Designing a minibinder against a prophage protein

The site on this prophage protein poses a mixed chemical problem. An exposed strand offers backbone hydrogen bonds, while the neighboring helices and loops set hydrophobic side chains among charged and polar ones. A binder has to cover the greasy surface without leaving polar groups buried and unpaired. All structures and binding effects described here are computed, not measured.

Target sequence: MSTPLKMELLIDGKKQTFTESFIPAGRILDALDLIETDNSDRKLRDVFEERVAFLAKVFTNPLATTEAIWNGFNAIDFDDRTFAIICKVAGVNPKKLQMATTPE

Starting binder, 87 residues: SERSELFEELFERLARRFRSRFRFERARIGGNDTIIATDENGDVRLVVTLADDDTLTATLSPGSFSDRDKLVIRSLMASFLRRLARQ

Structure prediction before any mutation:
Amino acid sequence: MSTPLKMELLIDGKKQTFTESFIPAGRILDALDLIETDNSDRKLRDVFEERVAFLAKVFTNPLATTEAIWNGFNAIDFDDRTFAIICKVAGVNPKKLQMATTPE
Amino acid sequence: SERSELFEELFERLARRFRSRFRFERARIGGNDTIIATDENGDVRLVVTLADDDTLTATLSPGSFSDRDKLVIRSLMASFLRRLARQ
């Protein structure tokens, strides 16, 4: 992982980017658990709570709290943006994963 | 052939998760390995295609998948891509 990991949050009306250049190898296992968990029968709230806990653990800046993460993502793209970060930690290029719904 | 074996595993995992709702088939379309899911009426509801550059694309019919279904599909796709990248 040669490219620093980044997370952009809106905090107090301003964009703030959090960057991690060193991520302990244990975070790879955490990211893999998130990717490999069968969510077929899980509440979306529980899935998203696990993602937020993971992000707060990966980004060590004290401003990157669970509350800041919940409040700092636009709800419309929270799912996509948090999953992309998880993929990057797990060694998956999120740009290689594309999902689209066909027009009606 | 690890690429082909990994894609077959993706096919099996998708089919296992969604077999009660869809019938799954493998195909090659335009030279690309493809998974196709059809409903009981024969309508295509999911197409997953692996391009030559290893981009994996899922195309979903509107109204066919809940938000949870989309999470499951995306997780299976990510798992495949991780394993493919480690080849």
């Amino acid at each position: 992982m040669s490219t620093p990991l980044k997370m952009e949050l809106l905090i107090d009306g301003k964009k703030q980017t959090f960057t991690e250049s060193f991520i302990p190898a244990g975070r790879i296992l955490d990211a893999l658990d998130l990717i490999e968990t069968d969510n077929s029968d899980r509440k979306l709230r529980d899935v998203f709570e696990e993602r937020v806990a993971f992000l707060a653990k990966v980004f060590t800046n004290p401003l990157a709290t669970t509350e800041a993460i919940w409040n700092g993502f636009n709800a419309i793209d929270f799912d996509d943006r948090t999953f992309a970060i998880i993929c990057k930690v797990a060694g998956v290029n999120p740009k290689k994963l594309q999902m689209a719904t066909t027009p009606e | 052939s690890e690429r082909s074996e990994l894609f077959e595993e993706l096919f099996e995992r998708l089919a296992r998760r969604f077999r009660s709702r869809f019938r799954f088939e493998r195909a090659r379309i335009g030279g690309n390995d493809t998974i196709i899911a059809t409903d009981e009426n024969g309508d295509v509801r999911l197409v997953v295609t692996l391009a030559d550059d290893d981009t994996l694309t899922a195309t979903l019919s509107p109204g066919s998948f809940s938000d949870r279904d989309k999470l499951v599909i995306r997780s299976l796709m990510a798992s495949f891509l991780r394993r493919l990248a480690r080849q």

The binder's fourth strand pairs with the target's strand around Gln98 and Ala100, and its second helix lies across the target's Ile35, Phe83 and Leu97. Each trial makes substitutions in the template, the best design so far, and is compared with it.

Does the variant with A58S and L81M retain, exceed or fall short of the template's predicted binding? The binder's Ala58 pairs through its backbone with target Gln98 and Ala100, and its helical Leu81 rests on target Val92, Lys96 and Leu97. The variant falls short. Ser58 keeps the pairing, but Met81 reaches only Lys96. Lost hydrophobic contact is a plausible cause, though this trial cannot separate the substitutions.

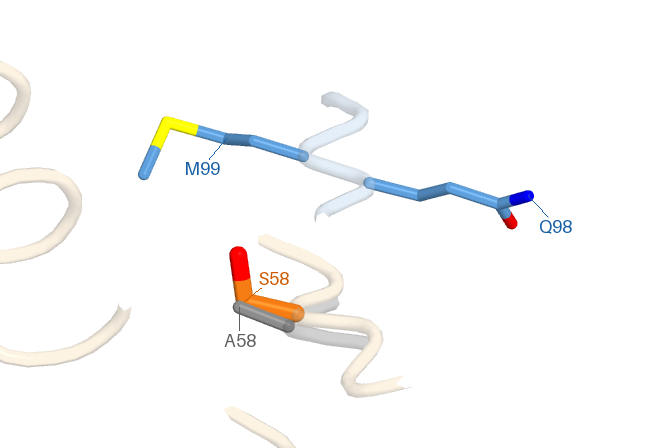
A58S beside target Gln98 and Met99, with the old side chain in gray, the new one in orange and target residues in blue. Here and below, any dashes link polar atoms that lie close in one sampled model; the description keeps to bonds found in a majority of the models.

What is the predicted binding outcome of L56Y, where the binder's Leu56 forms backbone hydrogen bonds with target Lys96 and Gln98? A reduction. Tyr56 keeps those bonds, but target Glu36 loses its links to binder Arg13 and Ser79. The larger ring may shift how the binder sits.

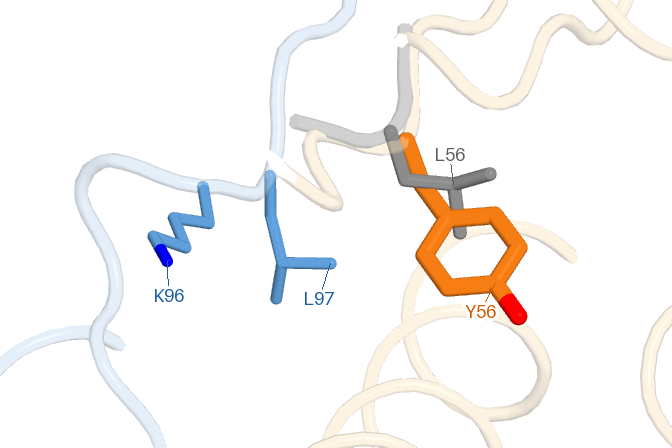
L56Y with target Lys96 and Leu97.

Does L71F, replacing a leucine of the binder's helix that touches target Leu44, do anything to predicted binding? Yes, it weakens it greatly. Phe71 also reaches target Asn39, Val47 and Arg51, while binder Arg13 and Arg17 lose their salt bridges. More contact need not mean a better fit, and the ring may be too bulky here.

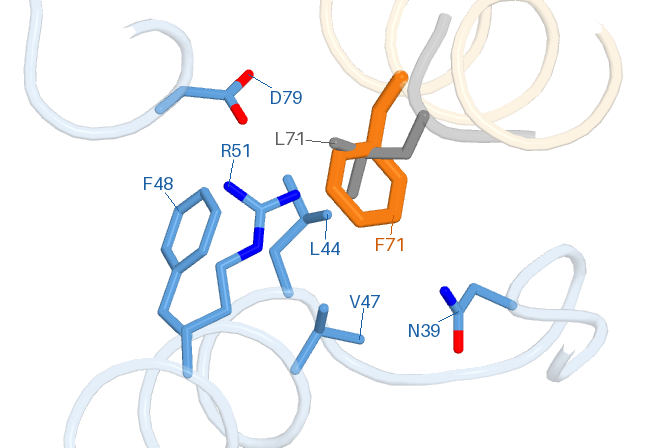
L71F among target Asn39, Leu44, Val47 and Arg51.

Is the variant with L56F and L81I predicted to gain or lose affinity? The binder's Leu56 pairs with the target's strand, and Leu81 meets target Val92, Lys96 and Leu97. It loses a great deal. Phe56 preserves the pairing, Ile81 misses Val92, and the salt bridges of binder Arg13 and Arg17 disappear. Either the ring or isoleucine's different branching could disturb the fit.

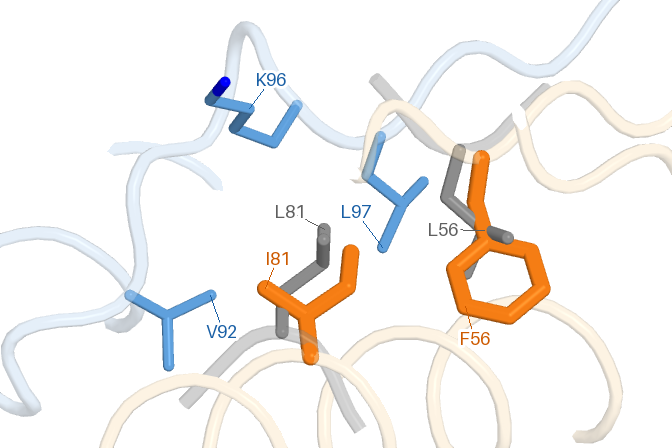
L81I and L56F near target Val92, Lys96 and Leu97.

What is the predicted effect on binding of A78Y, at a binder alanine that lies against target Ile35 and Phe83? Strongly negative. The complex can no longer be modelled with confidence, so no new contacts can be described. A space that suits a methyl group probably cannot hold a tyrosine ring.

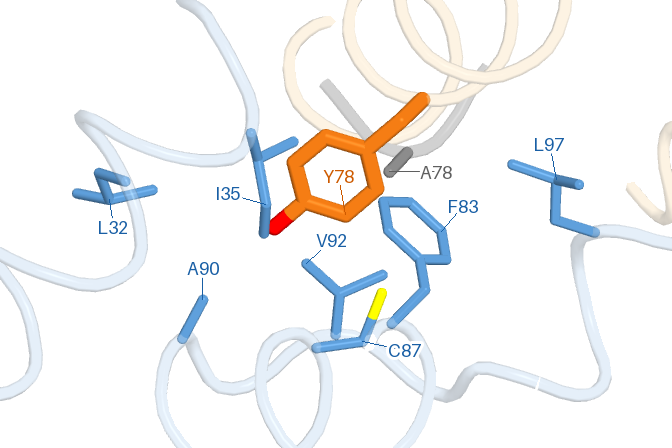
A78Y with target Leu32, Ile35, Phe83 and Leu97.

Do V72M and L81M together retain, exceed or fall short of the template's predicted binding? The binder's Val72 touches Asn39 and Ser40 in a target loop, and Leu81 covers target Val92, Lys96 and Leu97. They fall far short. Met72 meets target Asp38 instead, and Met81 again keeps only Lys96. The flexible methionines may fit less snugly than the branched residues, but neither can be singled out.

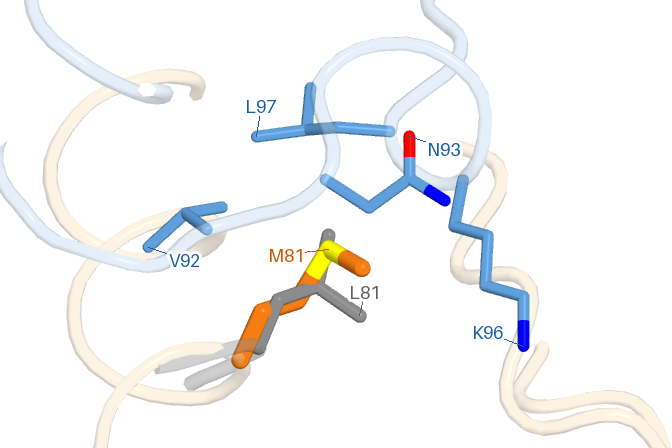
L81M near target Val92, Lys96 and Leu97.

What is the predicted binding outcome of S75N, where the binder's helical serine only grazes target Leu34, Ile35, Asn39 and Phe83? An improvement, and this variant becomes the template. Asn75 hydrogen-bonds to the backbone of target Leu34 and Thr37 and rests against Ile35. Its longer amide side chain appears to reach backbone groups that serine cannot, outweighing binder Ala78's lost contact with Phe83.

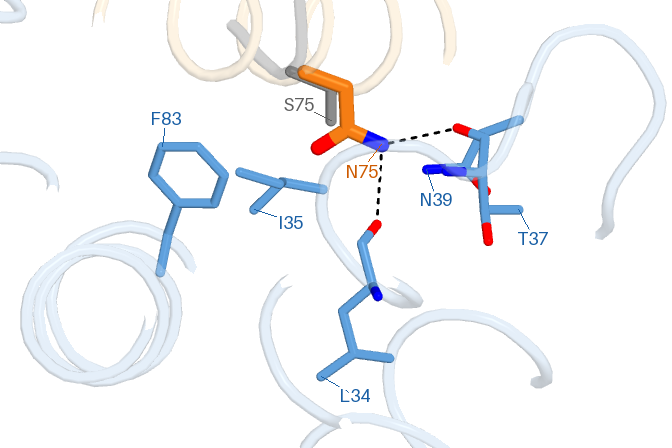
S75N among target Leu34, Ile35, Thr37, Asn39 and Phe83.

Do S61A and D67L do anything to predicted binding? The binder's loop residue Ser61 brushes target Thr101 and Thr102, and its Asp67 touches target Leu44. Not really, the pair is neutral, and the template stays. Ala61 remains marginal, while Leu67 adds target Phe48. That hydrophobic gain may be small, or offset as binder Arg68 loses its hydrogen bond to target Ser40.

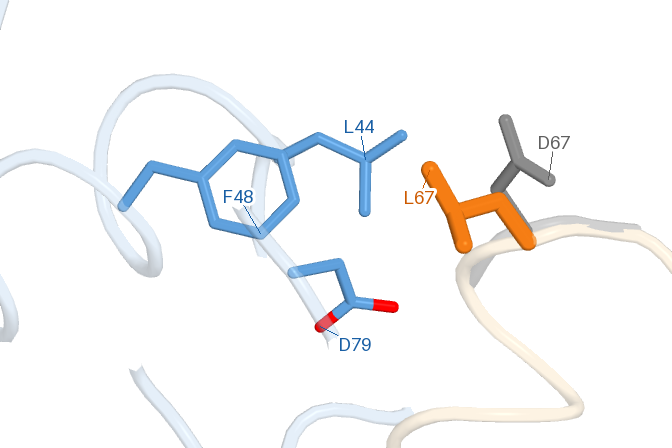
D67L with target Leu44, Phe48 and Asp79.

Is T59I, at a threonine of the binder's strand that touches target Thr102, predicted to gain or lose affinity? Neither; affinity is about the same, and the substitution is not kept. Ile59 makes the same contact. Both residues are β-branched and suit a strand, so the hydroxyl seems dispensable.

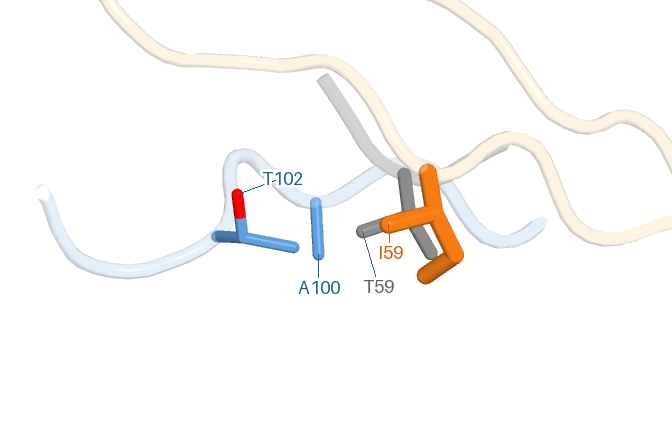
T59I beside target Ala100 and Thr102.

What is the predicted effect of R74N with N75V? The binder's Arg74 forms salt bridges with target Asp79 and Asp80 and lies along Phe83, Leu97 and Met99, while its Asn75 bonds to the target backbone. Strongly negative. Asn74 loses the salt bridges and Leu97, and Val75 touches Ile35 and Phe83 without hydrogen bonding. Hydrophobic contact apparently cannot replace these polar interactions, although each position's share is unknown.

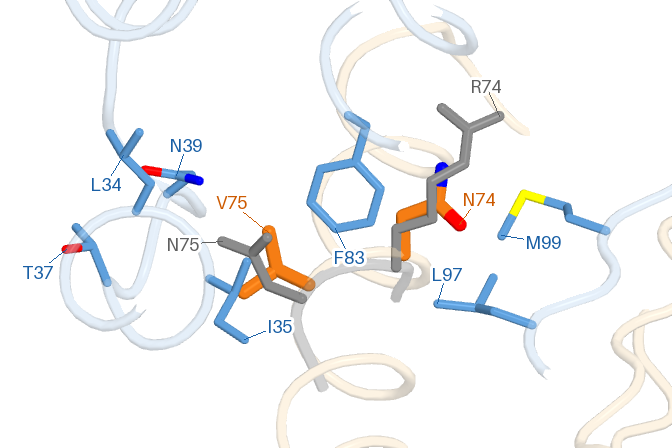
N75V and R74N with target Leu34, Ile35, Thr37, Phe83, Leu97 and Met99.

Does the variant with R68N and L71I retain, exceed or fall short of the template's predicted binding? The binder's Arg68 contacts target Asn39 and Ser40, and in this template Leu71 touches target Leu44, Val47 and Phe48. It falls short. Asn68 bonds to the backbone of target Asn39 and Arg42, Ile71 trades Phe48 for Asn39, and binder Asn75 loses its bond to target Thr37. Either substitution may unsettle the helix against this loop.

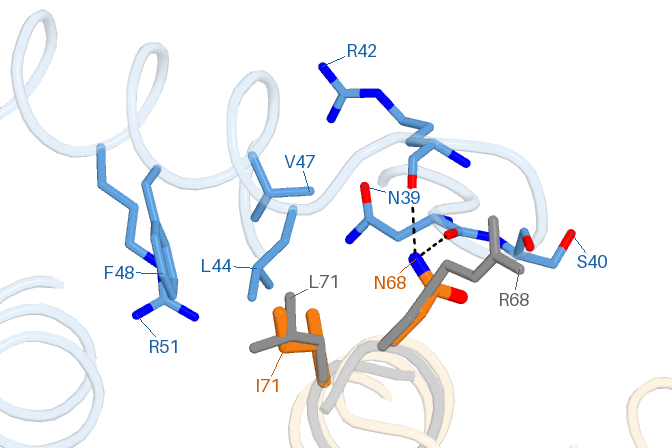
L71I and R68N near target Asn39, Ser40, Arg42, Leu44 and Phe48.

What is the predicted binding outcome of L56W with M77S, where the binder's Leu56 pairs with target Lys96 and Gln98 and its Met77 touches target Leu97? A large reduction. Both new residues touch Leu97 and the pairing survives, but binder Thr55 and Thr57 lose their former contacts. Crowding by tryptophan, or a gap left by the small serine, could be responsible.

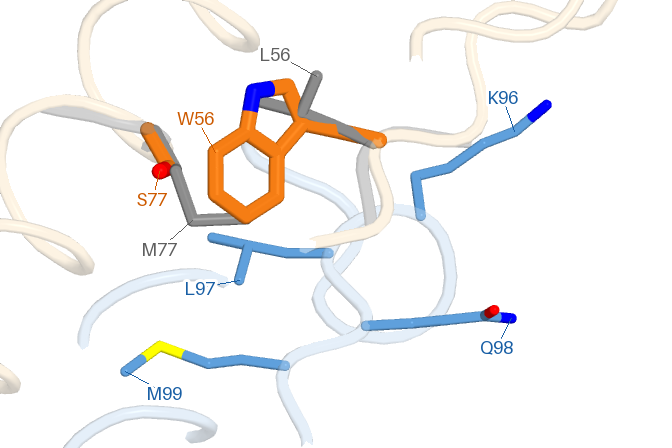
L56W and M77S beside target Lys96, Leu97, Gln98 and Met99.

Does R68Q do anything to predicted binding, given that the binder's Arg68 touches target Asn39 and hydrogen-bonds to the backbone of Ser40? Not really, it is neutral, and the template is unchanged. Gln68 leaves those residues for target Leu44. Neither the arginine's charge nor that hydrogen bond appears essential.

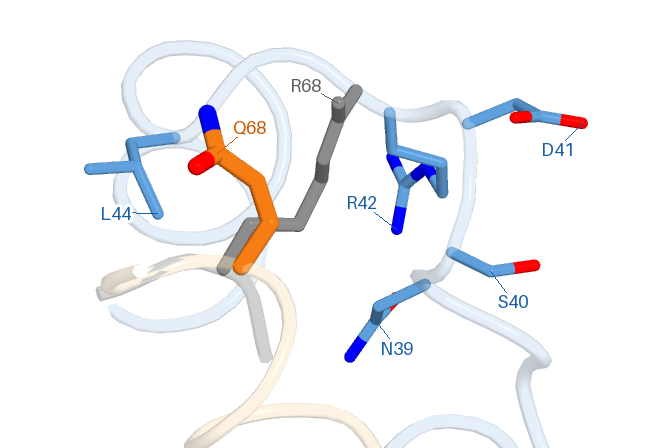
R68Q with target Asn39, Ser40, Arg42 and Leu44.

Is P62N predicted to gain or lose affinity, where the binder's loop proline lies against the target's tail from Thr101 to Glu104? Neither; affinity barely shifts, and proline stays. Asn62 keeps most of that contact and forms a backbone hydrogen bond with target Thr102. A bond at such an exposed edge may add little over one with water.

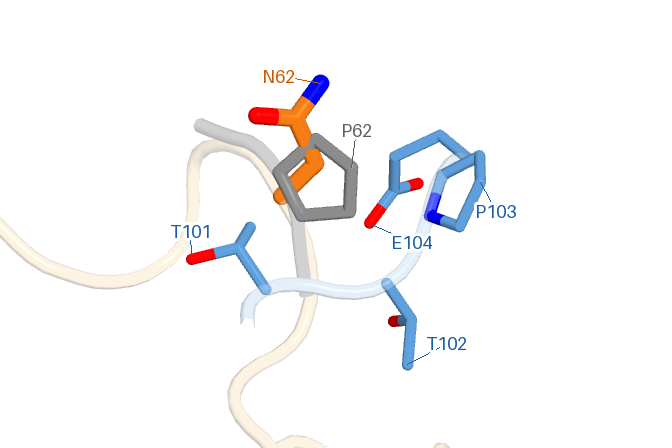
P62N along target Thr101, Thr102, Pro103 and Glu104.

What is the predicted effect of A58S alone, now that the binder's Ala58 touches target Met99 as well as pairing with Gln98 and Ala100? Neutral, so alanine stays. Ser58 loses Met99 but keeps the backbone bonds, which seem to matter more. This points to L81M as the costly substitution in the first trial, although the template has since changed.

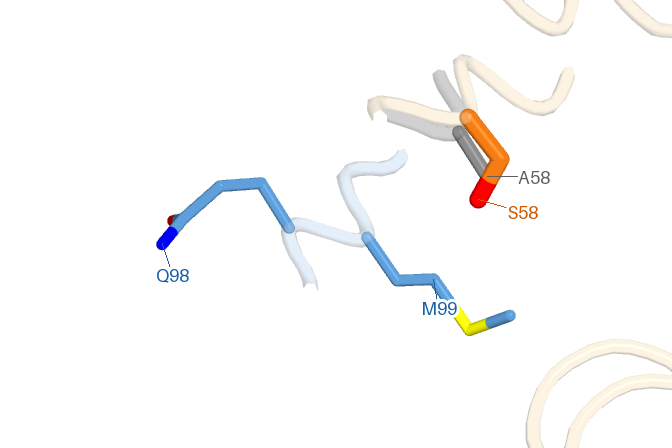
A58S next to target Gln98 and Met99.

Do L56M and R68E together retain, exceed or fall short of the template's predicted binding? The binder's Leu56 pairs with target Lys96 and Gln98, and its Arg68 meets target Asn39 and Ser40. They fall short. Met56 keeps the pairing, and Glu68 moves to target Leu44, much as glutamine does. The contacts do not explain the drop, which could reflect a negative charge near an acidic loop or the loss of leucine's shape.

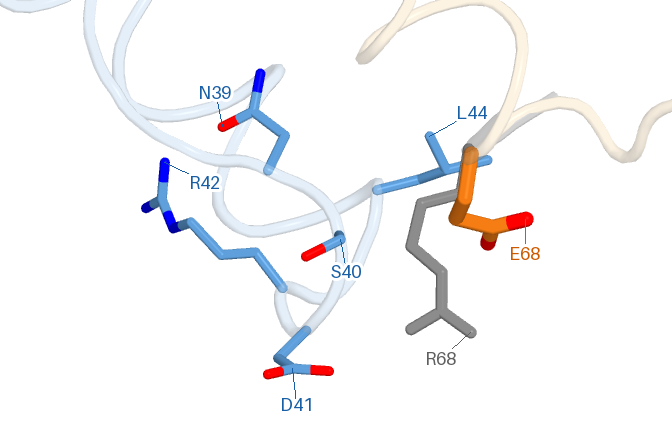
R68E with target Asn39, Ser40, Asp41, Arg42 and Leu44.

What is the predicted binding outcome of R68Q with S79L, where the binder's Arg68 contacts target Asn39 and Ser40 and its helical Ser79 hydrogen-bonds to target Glu36? An improvement, and both substitutions enter the template. Gln68 touches target Ser40 and Leu44 and bonds to the backbone of Arg42, while Leu79 lies against target Ile35 and Glu36. Since R68Q alone is neutral, the gain probably comes from S79L, at least in this pairing. Covering Ile35 seems worth more than the serine's hydrogen bond.

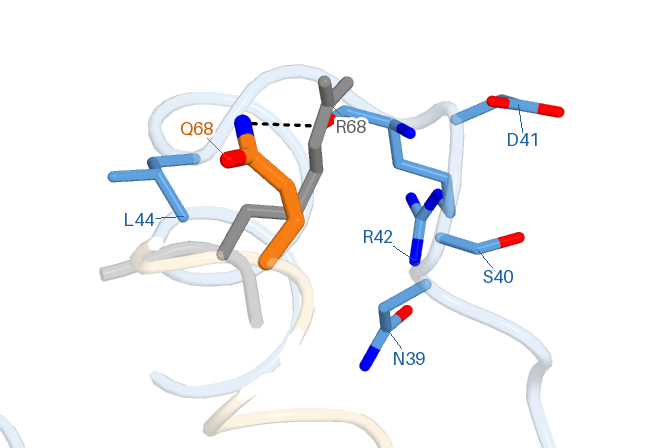
R68Q among target Asn39, Ser40, Arg42 and Leu44.

The best design overall carries R68Q, S75N and S79L. It is predicted to bind far better than the starting design, with a confidently modelled interface.

Final sequence: SERSELFEELFERLARRFRSRFRFERARIGGNDTIIATDENGDVRLVVTLADDDTLTATLSPGSFSDQDKLVIRNLMALFLRRLARQ

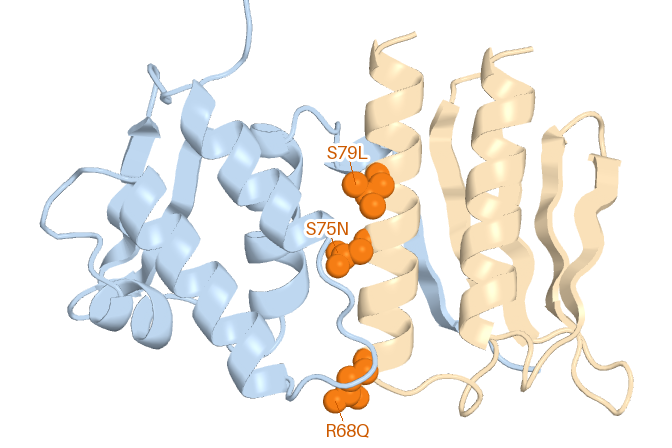
The whole final complex, with the target in pale blue, the binder in pale orange and the side chains that differ from the start as orange spheres.

Against this target, the predictions favor a paired strand beside a closely fitted helix. Binder positions 56, 58 and 60 supply backbone hydrogen bonds to the target from Lys96 to Thr102. On the binder's helix, the favored arrangement has Arg74 reaching target Asp79 and Asp80, Asn75 bonding to the target backbone around Ile35 and Thr37, and a small Ala78 and hydrophobic Leu79 against target Ile35. Binder Met77 and Leu81 cover target Leu97, with Leu81 also reaching Val92, while binder Leu71 and Val72 sit by the target's Asn39 loop.

Binder positions 58, 59, 61, 62 and 67 tolerate the substitutions tried, and position 68 accepts arginine or glutamine. The predictions disfavor aromatic rings at binder positions 56, 71 and 78, and giving up the polar pair at 74 and 75. Every variant that replaces the binder's Leu56, Leu71 or Leu81 is predicted to bind less well, though most carry a second substitution, so leucine is the favored choice at all three.